The binder covers a surface of a clostridial YlxR family protein that runs from a loop near the N-terminus across several strands to neighboring loops and helices.

The target's sequence is: MSTRRQKRQPLRTCIACREKREQRELLRVTASKDGDVALDSEQKLPGRGAYLCCRHECVAKARKRDLLRRALKCSIPEEIWKDIESAVADVSSLDGESTCSDVSGRDSVANAGSNRP

The starting design is a 72-residue minibinder with three helices: SIKEERNDYLDIIQQIIEELEELELSIDEIIELLEESLEAYEEYIAEGYGDVDDEEYIEAAKEKLAELKAQQ

All structures and outcomes here come from computation, and none reflects a measured affinity. Each variant is made from and compared with the baseline, the best design up to that point.

What follows from K3R/E24D, in the binder's helix 1 and the loop after it? The pair is computed to be favorable and becomes the baseline. The starting design has no reliable placement on the target, whereas this variant does. Binder R3 lies near the like-charged target R28, and D24 makes no lasting contact, so the contacts do not explain the gain, and neither replacement can be credited alone.

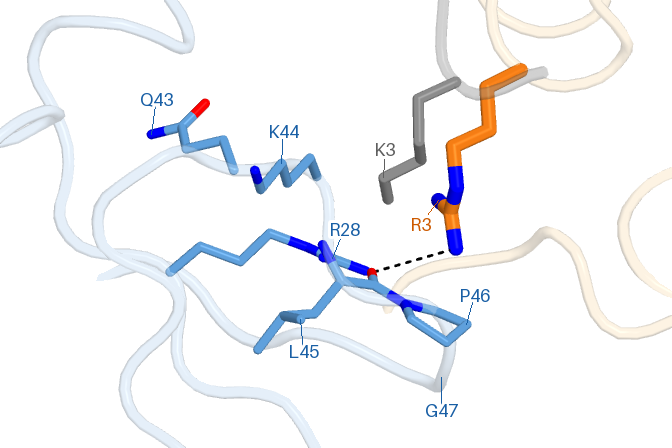
K3R is shown with target R28 and Q43 through G47, with the old side chain gray, the new one orange and target residues blue. Here and below, any dashes link polar atoms that lie close in one sampled model; the text goes by what most predictions agree on, which may be fewer bonds.

How does D53S, in helix 3, fare? It is computed to be strongly unfavorable and is discarded. Binder D53 forms a salt bridge with target R12, rests against R12 and Y51, and hydrogen-bonds to the T13 backbone. With serine, the binder cannot be placed reliably, which suggests that a short, neutral hydroxyl cannot stand in for the carboxylate.

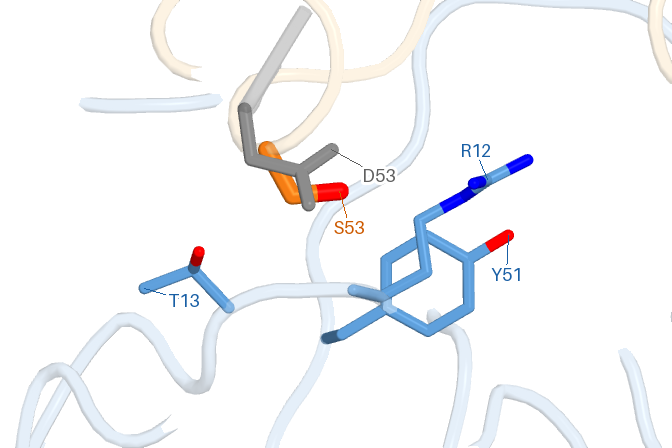
D53S is shown with target R12, T13 and Y51.

What about R3K/R6Y/V52A/Q71E? The combination is computed to be unfavorable, leaving the baseline unchanged and the variant's placement uncertain. In the baseline, binder R3 and R6 sit near target arginines, Q71 in helix 3 has no regular partner, and loop residue V52 nestles against target R48, G49, A50 and A71. Alanine may fill that patch poorly, but the four effects cannot be separated.

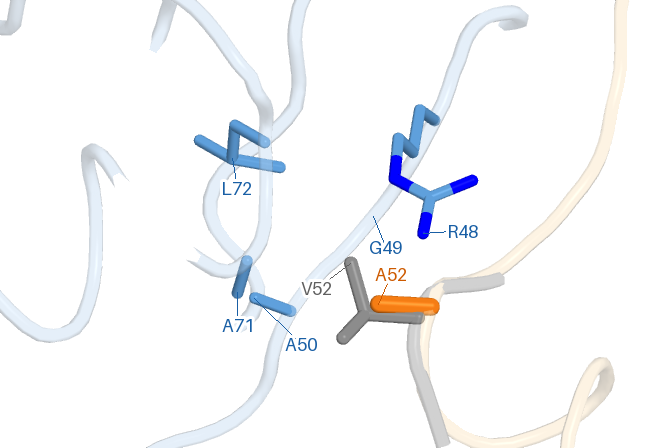
V52A is shown with target R48, G49, A50, A71 and L72.

What does Q14M do in helix 1? The computed effect is strongly unfavorable, so glutamine stays. Binder Q14 lies against target P10 and L11 and hydrogen-bonds to the L11 backbone. Methionine has similar reach but no amide for that bond, a plausible reason why no dependable complex emerges.

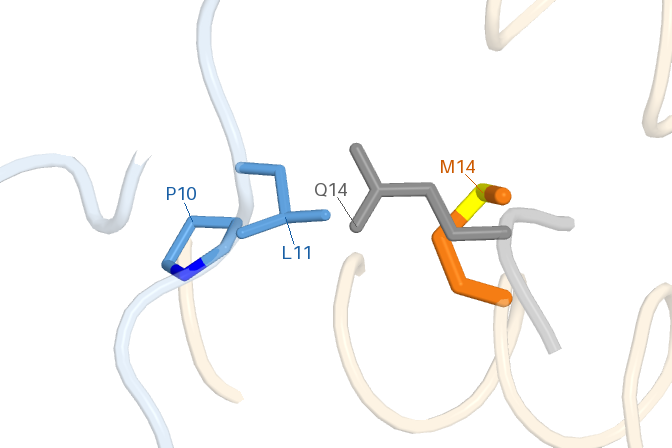
Q14M is shown with target P10 and L11.

How does R6K/Y57N, spanning helices 1 and 3, compare? It is computed to be neutral and is not adopted. Binder K6, like R6, is near target R12. Binder Y57 hydrogen-bonds to target T13 and the L11 backbone and leans on K20, whereas N57 only grazes R12. Salt bridges to target R8 and R18 disappear, while binder R3 and L10 gain packing against target K44 and R12, respectively. Gains and losses may cancel.

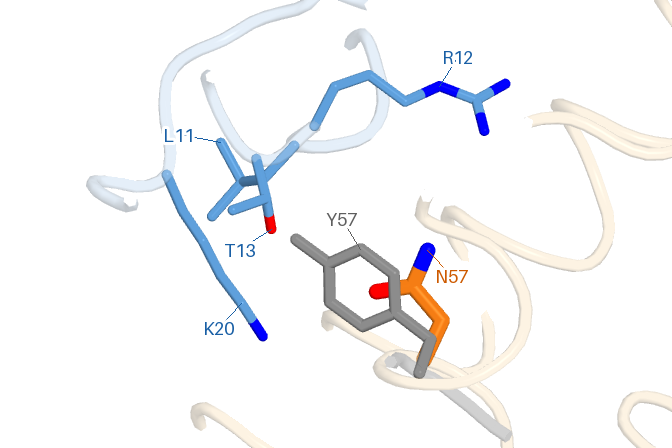
Y57N is shown with target L11, R12, T13 and K20.

Does E63A, in helix 3, matter? This replacement is computed to make essentially no difference, and the baseline stands. Neither side chain keeps in contact with the target, consistent with a position outside the interface.

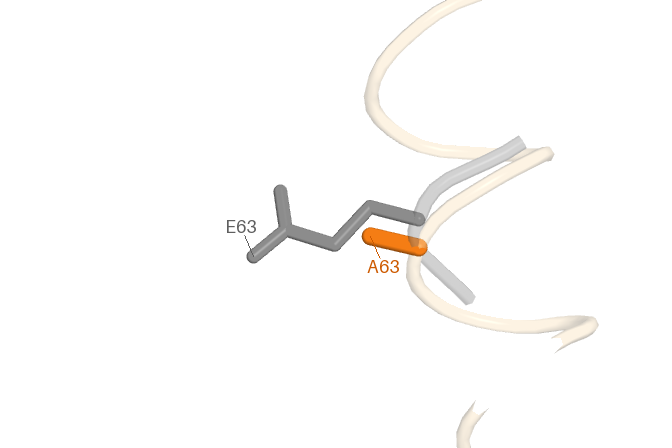
E63A is shown with no target residue close enough to draw.

What comes of V52K, in the loop before helix 3? The variant is computed to be strongly unfavorable and is dropped. Binder V52 fits against the patch around target A50 and A71 while its backbone hydrogen-bonds to that of target G49. Lysine leaves the binding arrangement unresolved, perhaps because a long, positive side chain suits neither the small nonpolar patch nor the adjacent target R48.

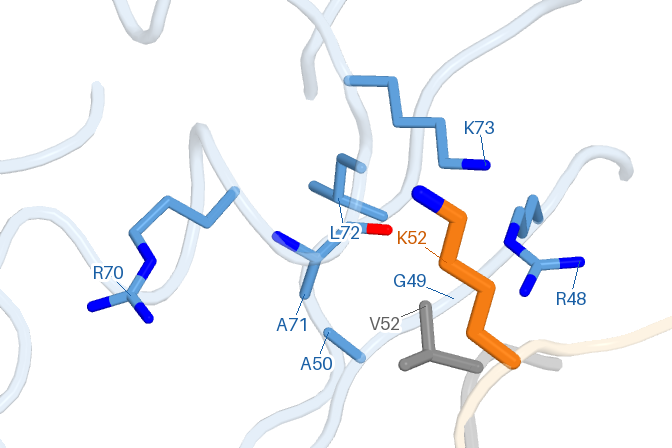
V52K, laid onto the earlier design's pose, is shown with target R48 through A50 and R70 through K73.

How does E19S, in helix 1, turn out? Computed to be favorable, it joins the baseline. Binder E19 forms a salt bridge with target R8, while S19 has no persistent contact. However, binder D11 now lies against target R8 and hydrogen-bonds to its backbone, and binder Q15 bonds to the target Q6 backbone. Giving up the salt bridge may let the target's N-terminal loop settle better along the helix.

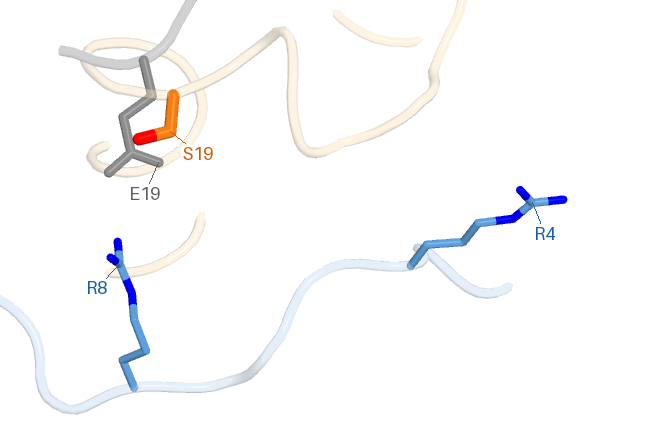
E19S is shown with target R4 and R8.

What is the effect of the loop replacement D51H? It is computed to be strongly unfavorable, and aspartate is retained. Binder D51 forms salt bridges with target R12 and R28 and hydrogen-bonds to Y51 and the G49 backbone. The variant has no trustworthy placement, probably because bulkier, mostly neutral histidine cannot reproduce this network.

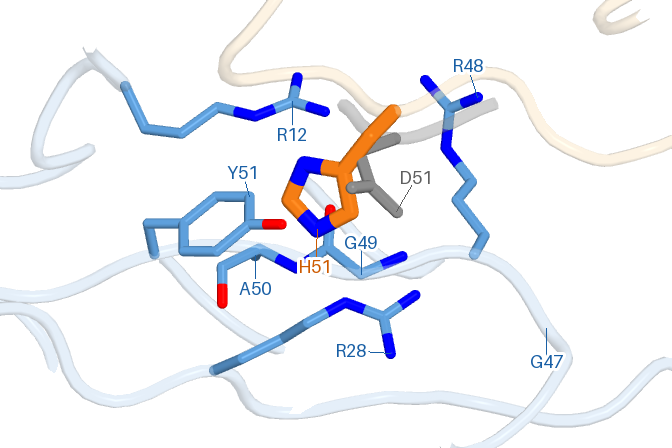
D51H, laid onto the earlier design's pose, is shown with target R12, R28 and G47 through Y51.

Where does D8S, in helix 1, leave the design? The change is computed to be unfavorable and is not kept. Binder D8 only brushes target R5 and K7, and S8 has no steady partner, yet binder D11 and Q15 lose their new contacts with target R8 and Q6. The negative charge may help hold this basic loop nearby.

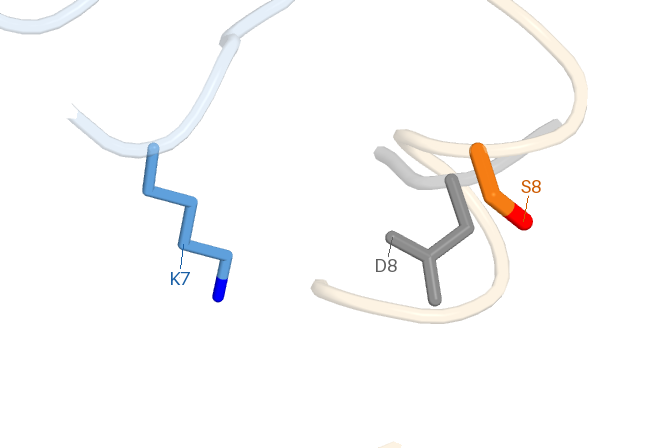
D8S is shown with target K7.

What happens with Y57A, in helix 3? The computed outcome is strongly unfavorable, so tyrosine remains. Alanine has neither the ring that meets target K20 nor the hydroxyl for bonding to L11 and T13, and the complex becomes uncertain. The milder result with Y57N could reflect asparagine's polarity or compensation by the accompanying R6K.

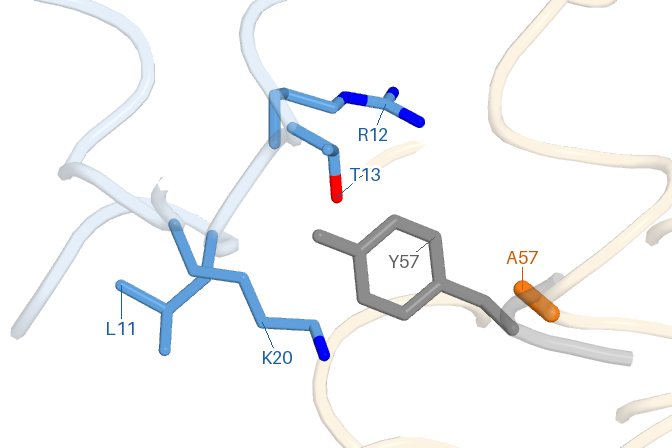
Y57A is shown with target L11, R12, T13 and K20.

How does helix 1 respond to Q14I? This variant is computed to be strongly unfavorable and is set aside. As with methionine, no reliable placement results. Both side chains are nonpolar, which suggests that packing against target P10 and L11 is insufficient without glutamine's hydrogen bond.

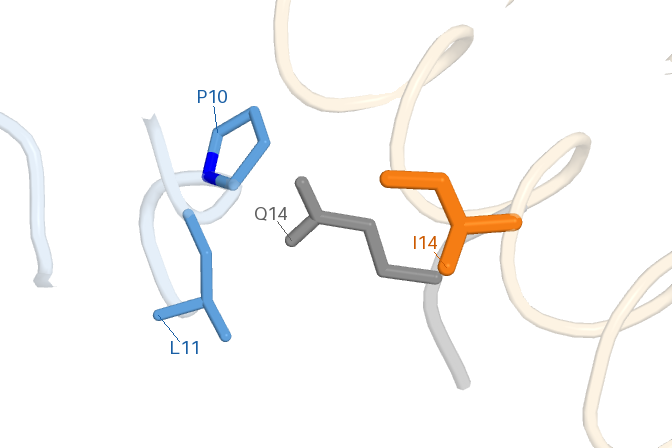
Q14I is shown with target P10 and L11.

What does R6K do on its own? It is computed to be strongly favorable and enters the baseline. Position 6 in helix 1 stays close to the like-charged target R12. Binder R3 now rests against target R28, though it also nears R12, and the binder D8 backbone hydrogen-bonds to target R5. Lysine's smaller charged group may ease crowding, but its own contacts do not explain the gain. The result hints that R6K masks a cost of Y57N in the earlier pair, although the baselines differ.

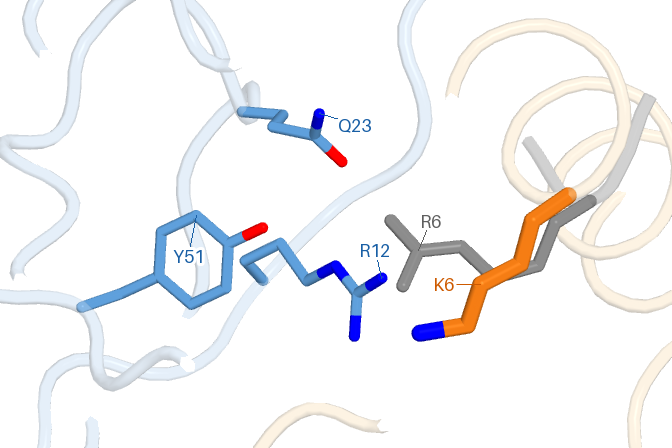
R6K is shown with target R12, Q23 and Y51.

Does L20A, in helix 1, matter? The replacement is computed to be unfavorable, and leucine stays. Neither residue steadily touches the target, but binder D8 loses its bond to target R5, and binder Q15 loses its hold on target Q6 and R8. The effect appears indirect, with leucine perhaps supporting the binder's fold.

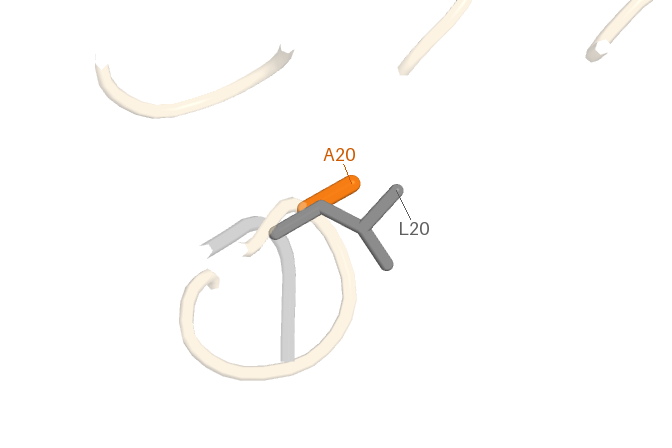
L20A is shown with no target residue near enough to draw.

What results from E18D/L25F/E39V/E47M? Together they are computed to be favorable, and all are carried forward. In the loop after helix 1, binder F25 lies against target R4, where L25 has no stable contact. Binder D24 adds a backbone hydrogen bond to that arginine and E29 a salt bridge, while the bonds from binder D8 to target R5 and binder Y57 to target L11 disappear. E18D gives up a faint contact with target L11, and positions 39 and 47 in helix 2 remain without target partners. An aromatic ring suits arginine's flat, charged group, but no variant isolates L25F.

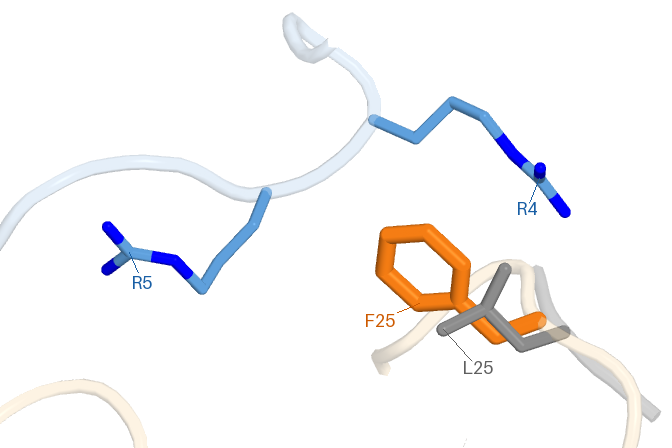
L25F is shown with target R4 and R5.

How does E22K/F25Y, in helix 1 and the adjoining loop, fare? The pair is computed to be strongly unfavorable and is rejected. Binder E22 forms a salt bridge with target R8 and F25 meets target R4, but neither new residue maintains a contact. Binder D11 also loses its interactions with target R5 and R8. Charge reversal plausibly repels this basic loop, although tyrosine's added hydroxyl may contribute.

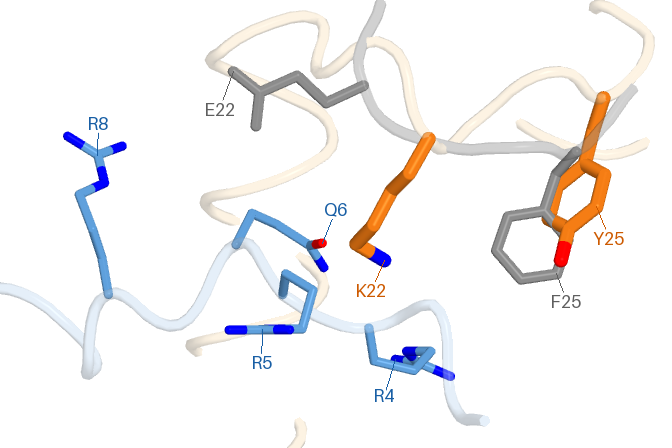
E22K/F25Y is shown with target R4, R5, Q6 and R8.

The best design overall carries K3R/R6K/E18D/E19S/E24D/L25F/E39V/E47M. It is computed to be far more favorable than the start, with a confidently predicted interface.

Its sequence is: SIREEKNDYLDIIQQIIDSLEELDFSIDEIIELLEESLVAYEEYIAMGYGDVDDEEYIEAAKEKLAELKAQQ

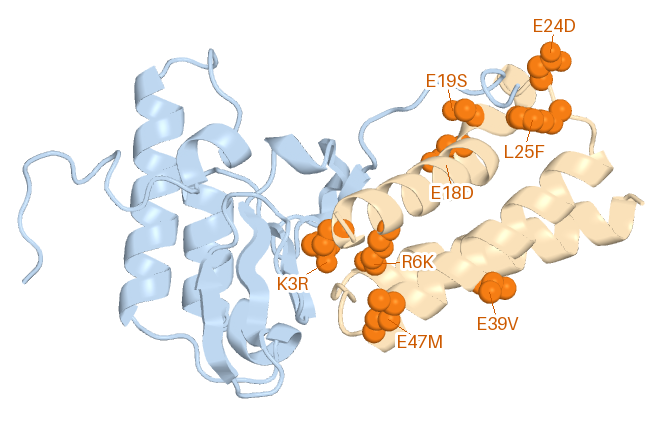
The whole final complex is shown with the target pale blue, the binder pale orange and side chains that differ from the start as orange spheres.

Against this basic surface, the predictions favor well-placed acidic groups combined with hydrogen bonds to the target's backbone. The binder's central positions are D51 and D53, whose carboxylates engage target R12, and V52, a compact nonpolar residue beside target A50 and A71. Around them, the predictions favor an amide at binder position 14 for the target L11 backbone, tyrosine at 57 for target T13 and K20, and lysine over arginine at 6.

Along the target's N-terminal loop, the favored design offers acidic D8, D11, E22 and E29, polar Q15 and aromatic F25, although only position 8 among these is tested alone. Acid is not preferred everywhere, since serine outperforms a salt-bridging glutamate at binder position 19. The predictions argue against removing the binder's central carboxylates, putting lysine at 52, making 14 nonpolar, or trimming Y57 or the noncontacting L20 to alanine.